Fitting a helical minibinder to an acetyltransferase surface

The binder covered a surface of beta strands and adjoining loops on its target, an acetyltransferase domain containing protein. Aromatic and aliphatic side chains lay along the strands, with acidic residues in the loops. All structures were predicted, and each binding outcome was computed from the modelled interface rather than measured.

Target sequence: MKEEFIYHKADDHTSIMTSNGEGICHVAIDKIEKSCAYIYDVSVEEKHRRKGYGNKLIEEAENVARNLGANVVSLLAEKDKFTVDWYKRKGYKPLFSDEKYITLYKNI

Starting binder, 86 residues: NILVRLKVLEFAVQLGLMYEYYKNGEPEKLYKALKRYLRRIKKFIEKVKDDPSVSKSILKELYDIQKEMEEVKKKFYKKYGDKYPN

This is the structural model for those sequences.
Amino acid sequence: MKEEFIYHKADDHTSIMTSNGEGICHVAIDKIEKSCAYIYDVSVEEKHRRKGYGNKLIEEAENVARNLGANVVSLLAEKDKFTVDWYKRKGYKPLFSDEKYITLYKNI
Amino acid sequence: NILVRLKVLEFAVQLGLMYEYYKNGEPEKLYKALKRYLRRIKKFIEKVKDDPSVSKSILKELYDIQKEMEEVKKKFYKKYGDKYPN
Repeated sequence: MKEEFIYHKADDHTSIMTSNGEGICHVAIDKIEKSCAYIYDVSVEEKHRRKGYGNKLIEEAENVARNLGANVVSLLAEKDKFTVDWYKRKGYKPLFSDEKYITLYKNI
Repeated sequence: NILVRLKVLEFAVQLGLMYEYYKNGEPEKLYKALKRYLRRIKKFIEKVKDDPSVSKSILKELYDIQKEMEEVKKKFYKKYGDKYPN
């Protein structure tokens, strides 16, 4: 049984929200190269960050992207060591960065 | 080549969010997005403009997105410029 998520499909993205409303993200598929997806506006309430909700939310975003036909996803993360290491443990690799942010990607 | 496609998608989504922030009257979010993403897309274009693996059509998409972000910036300062430094 998958975790309880609520989905909203719009024309240009799919929103994924935890059933308690405290975790959310969005998935967009490229209109030209439909194998490419972008996960954005990932938000987990601070009190739930250490309970694995972030893991489940990102895993579900990857599943949604995969089901929509993507085989690669990217996202933008803050460049602090904890956040970057967290995504690297999930299989994300660096793509592009600036002073404060890094684009990470993963073959799914 | 696919990795550049991912960045184009990122910028396109961010432009869409800028339009949304403008239409919904969210000037704080729009101000932050404009400052951040106009700098980022300029840097990325400079990084890839001479890369032979990047097609002319991809580069045109990047320039078109940048141009649209600049147009949103003009609308933003016309409406909110007395409150936000350029």

The binder's first helix laid Leu6, Leu9, Glu10 and Val13 across the strands, while its second helix reached target Phe96, Asp98 and Tyr101. Each mutation was made in the best design so far, called the baseline, and compared with it. Only improvements were carried forward.

The first round tested E10R. Binder Glu10 had rested against target Tyr38 and hydrogen-bonded to Thr103. The mutation was predicted to impair binding severely. The complex could not be modelled reliably, so the new contacts were unknown, but a longer, positive side chain probably could not replace the carboxylate.

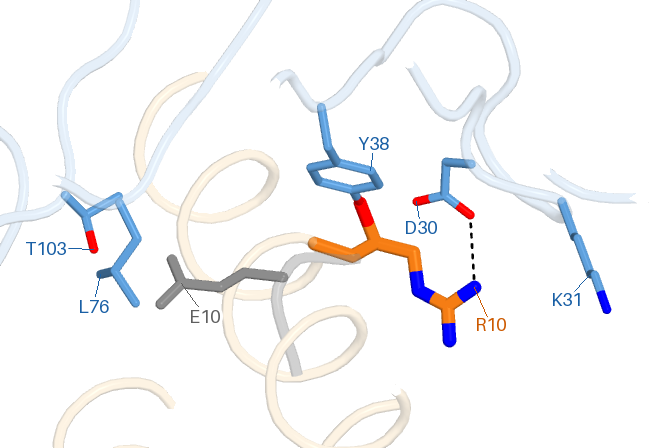
E10R near target Tyr38, Leu76 and Thr103, with the old side chain gray, the new one orange and target residues blue. The close-ups each come from a single predicted structure, whose polar contacts are dashed; the text follows the consensus of the predictions, so the two can differ.

L9F replaced a leucine that touched target Ile29, Asp30, Cys36, Ala37 and Tyr38. Predicted binding hardly changed. The ring reached target Ala28 but left Cys36, and binder Gln14 and Tyr37 gained contacts. The site apparently had room for a larger hydrophobic group without rewarding it.

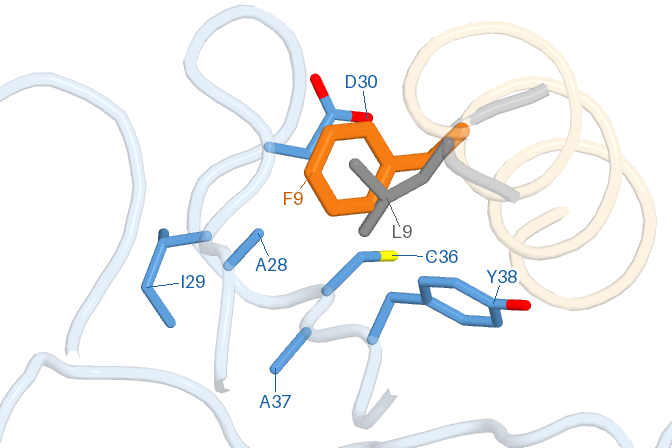
L9F among target Ala28, Ile29, Asp30, Cys36, Ala37 and Tyr38.

Y19K changed a first-helix tyrosine that had no consistent contact with the target. It was predicted to improve binding and entered the baseline. Lys19 also stayed off the interface, but binder Gln14 now hydrogen-bonded to target Tyr38, and binder Tyr37 and Lys43 met target Leu76 and Phe96, respectively. The effect was presumably indirect, since contacts at position 19 could not explain it.

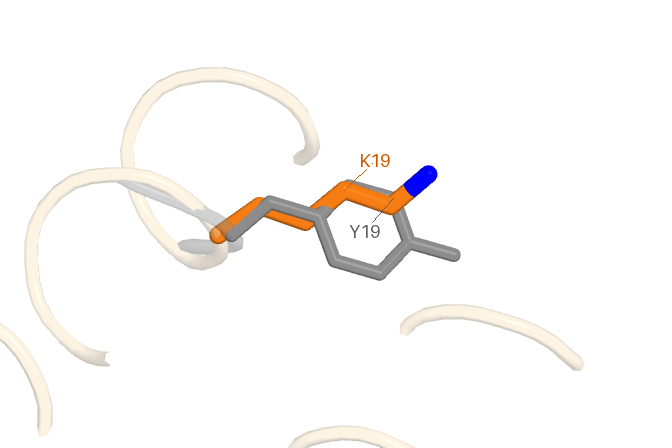
Y19K, with no target residue near enough to be drawn.

The next round made V13W, where the valine sat against target Tyr38 and Tyr40. A large loss of binding was predicted. Tryptophan kept both neighbours, hydrogen-bonded to target Tyr40 and extended to Asp12, His13 and Ala28. Despite this wider reach, its bulk may have kept the helix from seating well.

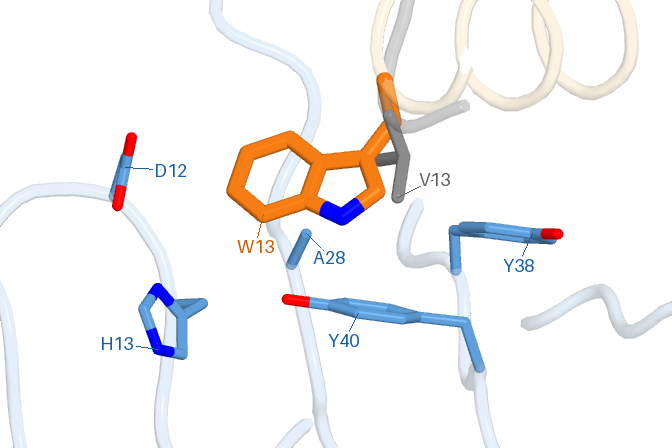
V13W with target Asp12, His13, Ala28, Tyr38 and Tyr40.

One helical turn along, L17A shortened a leucine that leaned on target Tyr40. Binding was predicted to stay about the same. Alanine lost that contact, and binder Gln14, Tyr37 and Arg40 also gave up interactions, suggesting that this end of the interface contributed little.

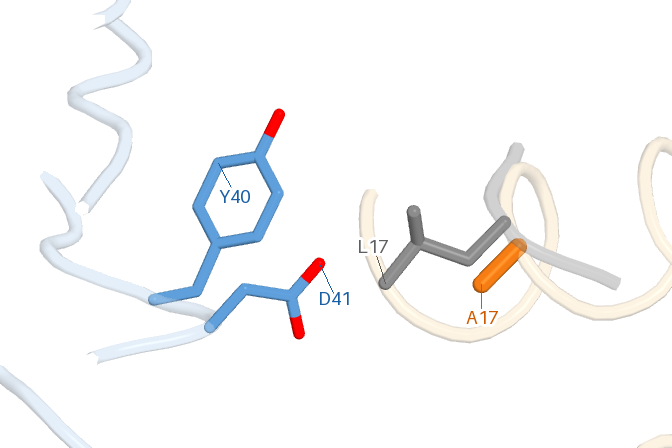
L17A beside target Tyr40 and Asp41.

V13Q placed an amide where valine met target Tyr38 and Tyr40. This was predicted to impair binding greatly. Glutamine touched both rings and target Ala28, and hydrogen-bonded to target Tyr40. That bond probably did not repay the cost of fitting a longer, polar group into a site suited to a compact hydrophobic one.

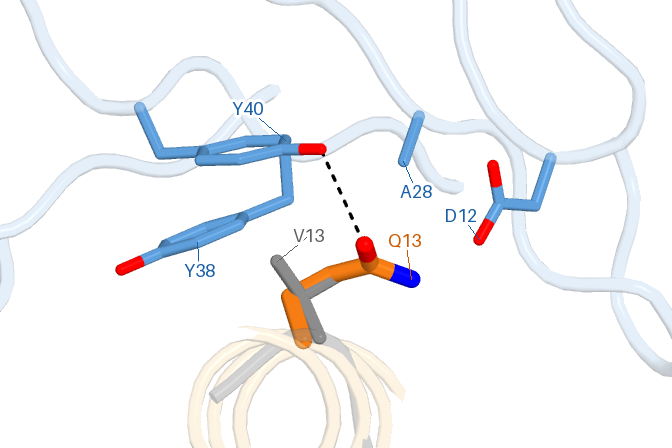
V13Q with target Ala28, Tyr38 and Tyr40.

L6I altered a leucine nestled among target Cys36, Val72, Ser74, Leu95 and Tyr105. Predicted binding fell sharply. Isoleucine retained only Leu95 and Tyr105 from that group, and several second-helix contacts disappeared. Because the two side chains are isomers, shape was the likely cause: branching nearer the backbone seemed to leave the pocket partly unfilled.

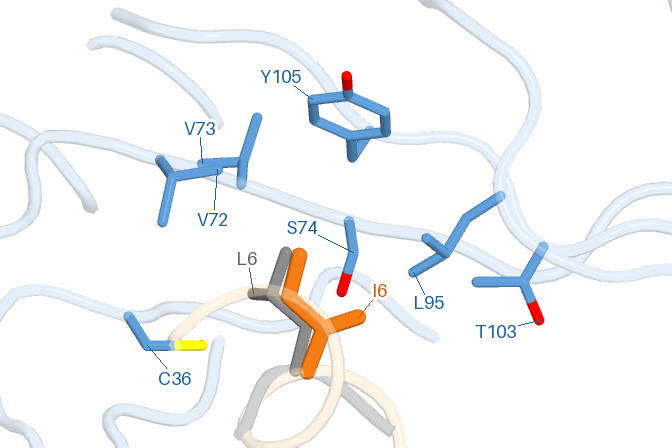
L6I among target Cys36, Val72, Ser74, Leu95 and Tyr105.

On the second helix, R40Y replaced an arginine that lay against target Phe96, formed a salt bridge with Asp98 and hydrogen-bonded to Thr103. The mutation was predicted to improve binding and joined Y19K in the baseline. The tyrosine contacted target Leu76, Phe96, Ser97 and Asp98, with hydrogen bonds to the Phe96 and Thr103 backbones and the Thr103 side chain. Better coverage of this partly hydrophobic patch probably outweighed the lost salt bridge.

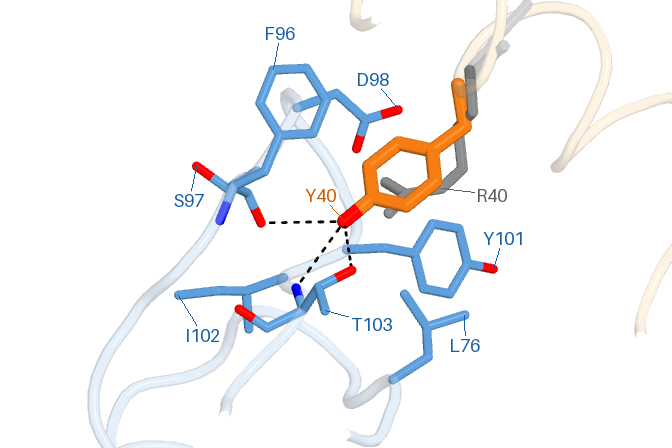
R40Y with target Leu76, Phe96, Ser97, Asp98 and Thr103.

E10D removed a methylene from the glutamate spanning target Tyr38 and Thr103. The prediction was for much weaker binding. Aspartate touched and hydrogen-bonded to target Tyr38 but no longer bonded to Thr103. Negative charge alone therefore seemed insufficient without glutamate's reach.

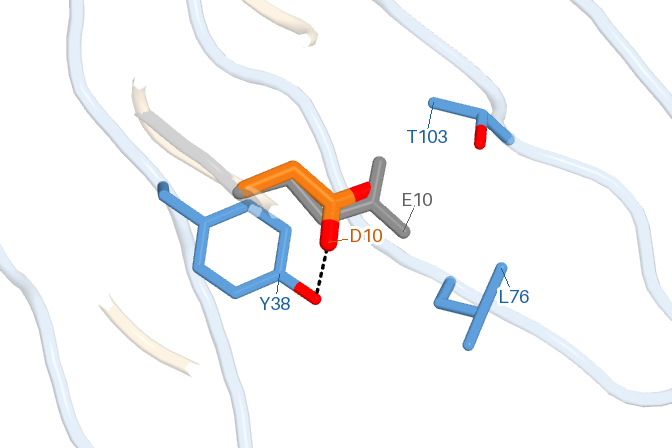
E10D near target Tyr38, Leu76 and Thr103.

The following round tested L6M, with the leucine now contacting target Cys36, Val72, Val73, Ser74 and Leu95. It was predicted to impair binding, though less drastically than L6I. Methionine kept all these neighbours and added target Tyr105, so its own contacts did not explain the decline. Its flexible chain may have been costlier to hold in place.

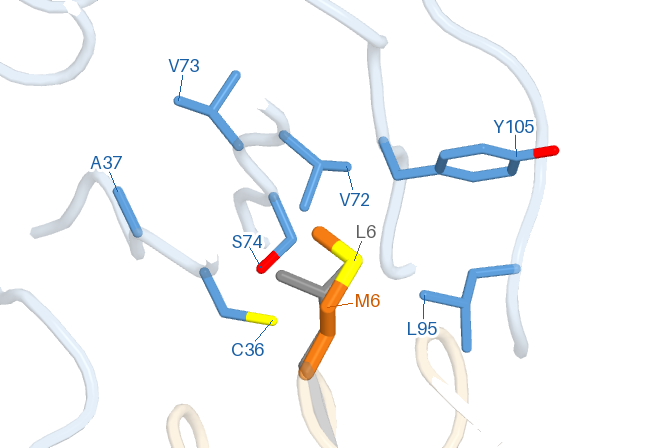
L6M among target Cys36, Val72, Val73, Ser74, Leu95 and Tyr105.

E10I substituted a hydrocarbon for the glutamate that touched target Tyr38 and bonded to Thr103. Binding was predicted to suffer heavily. Isoleucine still met target Tyr38, but its side chain could form no hydrogen bond. As with aspartate, the result pointed to the importance of the link to target Thr103.

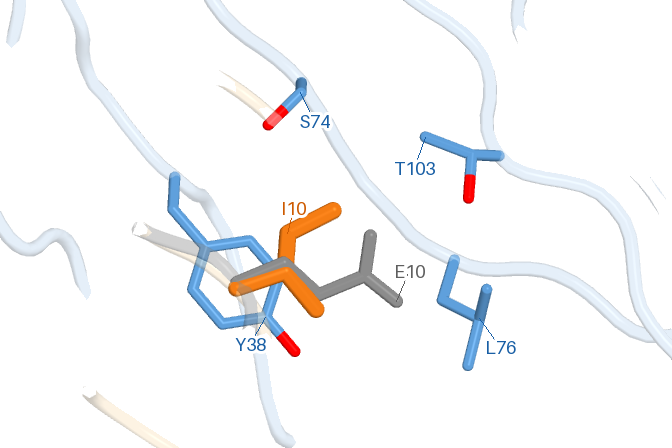
E10I with target Tyr38, Ser74, Leu76 and Thr103.

Y37D exchanged a second-helix tyrosine resting on target Leu76 for aspartate. Predicted binding improved, and the baseline now carried Y19K, R40Y and Y37D. Asp37 only grazed target Leu76, while binder Tyr40 gained contact with target Tyr101. Removing one ring may have let the neighbouring ring settle more favorably.

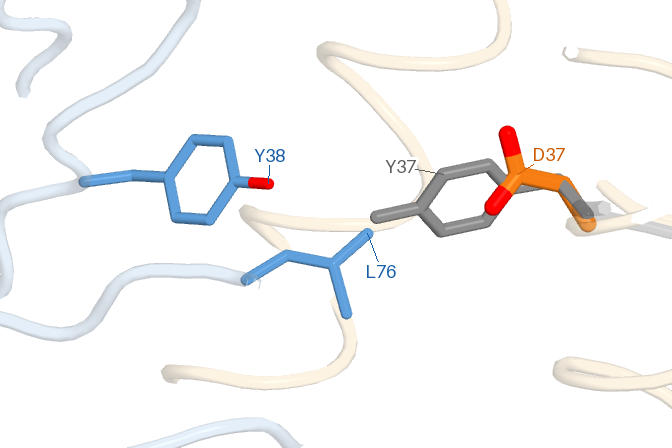
Y37D beside target Tyr38 and Leu76.

Y40M replaced the binder tyrosine that covered target Leu76, Phe96, Ser97, Asp98 and Tyr101 and hydrogen-bonded to Phe96 and Thr103. Little change in binding was predicted, so tyrosine stayed. Methionine touched only target Leu76 and Phe96, which suggested that this hydrophobic contact was the main requirement at the position.

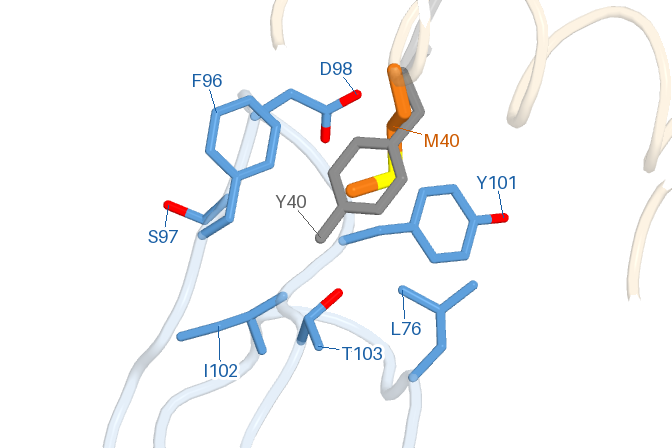
Y40M with target Leu76, Phe96, Ser97, Asp98, Tyr101 and Thr103.

K7S shortened a lysine that ran along target Leu95, Phe96 and Thr103 and hydrogen-bonded to the threonine. The round left predicted binding essentially unchanged. Serine merely brushed target Leu95, but binder Glu10 gained a hydrogen bond to target Tyr38, which may have offset the loss.

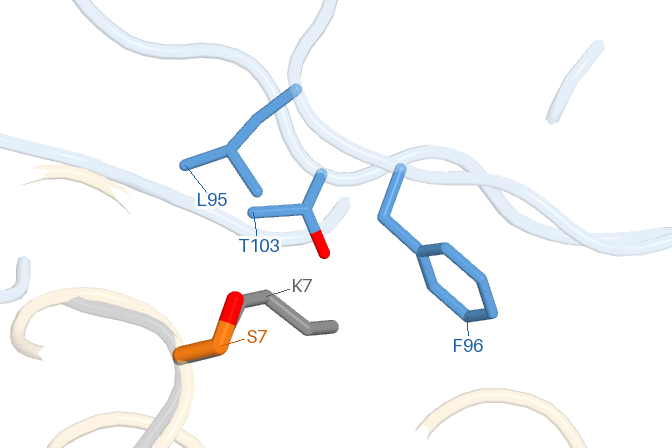
K7S near target Leu95, Phe96 and Thr103.

V13I added a carbon to the valine lying against target Tyr38 and Tyr40. It was predicted neither to improve nor to impair binding appreciably. Isoleucine kept both contacts and reached target Ala28. Unlike tryptophan and glutamine, it preserved valine's branched, nonpolar character, the likely reason it was tolerated.

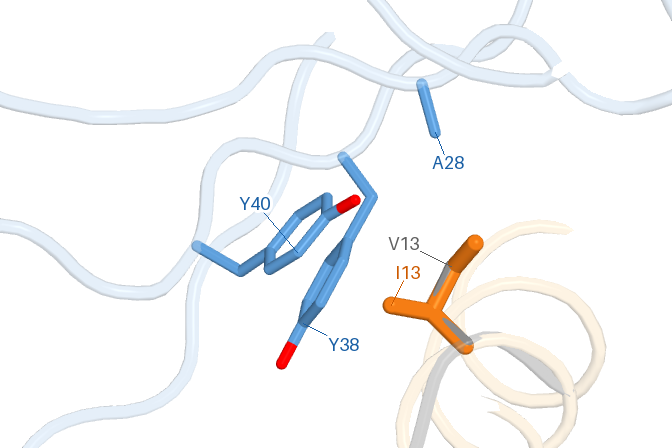
V13I beside target Ala28, Tyr38 and Tyr40.

L6Y introduced a ring where leucine sat among target Cys36, Val72, Ser74 and Leu95. The mutation was predicted to impair binding strongly. Tyrosine lost target Ser74 and gained Tyr105. A flat, bulky group with a polar tip probably fitted poorly in a pocket that had favored leucine over each alternative tried.

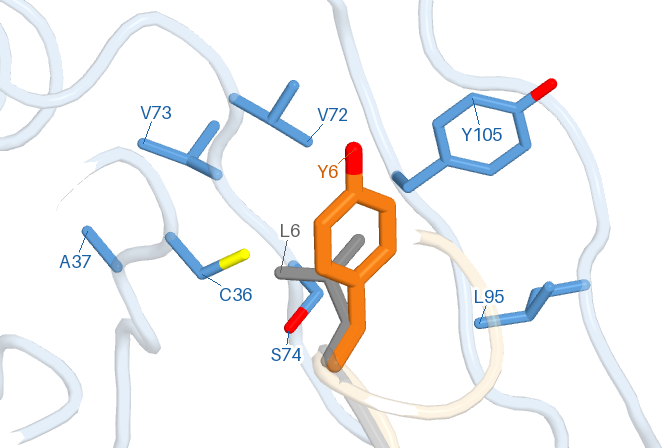
L6Y among target Cys36, Val72, Ser74, Leu95 and Tyr105.

Y40F removed the hydroxyl through which binder Tyr40 hydrogen-bonded to target Phe96 and Thr103. Predicted binding held about level, and the baseline was retained. Phenylalanine lost those bonds but still covered target Leu76, Phe96, Ser97, Asp98 and Tyr101. Together with methionine, it implied that packing mattered more here than hydrogen bonding.

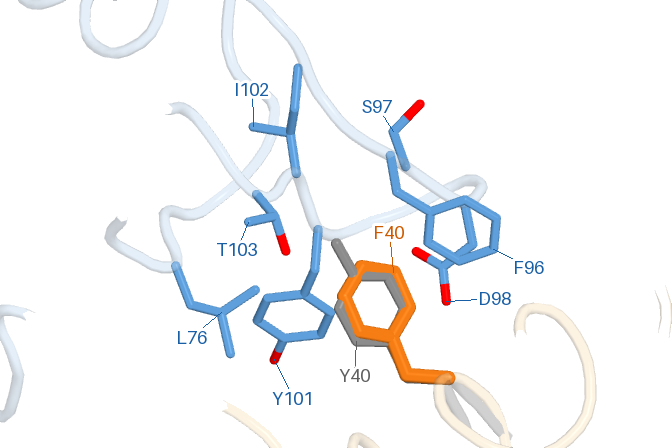
Y40F with target Leu76, Phe96, Ser97, Asp98, Tyr101 and Thr103.

The best design combined Y19K, Y37D and R40Y. It had a confidently modelled interface and was predicted to bind far better than the starting binder.

Final binder: NILVRLKVLEFAVQLGLMKEYYKNGEPEKLYKALKRDLRYIKKFIEKVKDDPSVSKSILKELYDIQKEMEEVKKKFYKKYGDKYPN

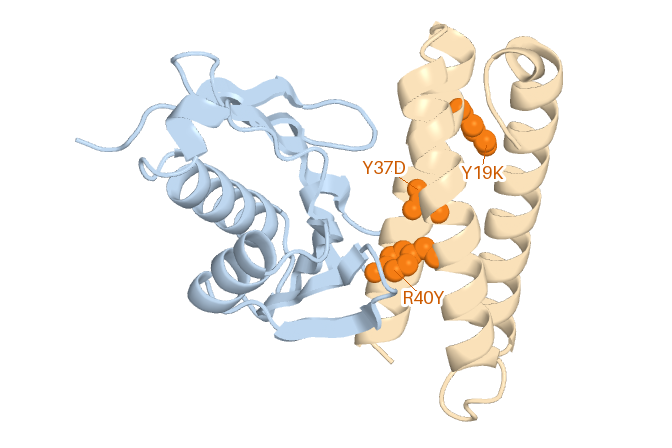
The final complex, with the target pale blue, the binder pale orange and the side chains changed by Y19K, Y37D and R40Y as orange spheres.

On the binder's first helix, the predictions favored leucine at position 6 for the pocket around target Cys36, Val72 and Leu95, glutamate at 10 to reach target Thr103, and valine or isoleucine at 13 against target Tyr38 and Tyr40. Binder positions 7, 9 and 17 each tolerated the one substitution tried, and lysine was preferred to tyrosine at 19, away from the interface.

On the second helix, they favored an aromatic or hydrophobic residue at position 40 over target Leu76 and Phe96, with aspartate rather than tyrosine nearby at 37. The changes to avoid, by these predictions, were reshaping binder Leu6, shortening Glu10 or replacing its carboxylate, and putting a bulky or polar side chain in place of Val13.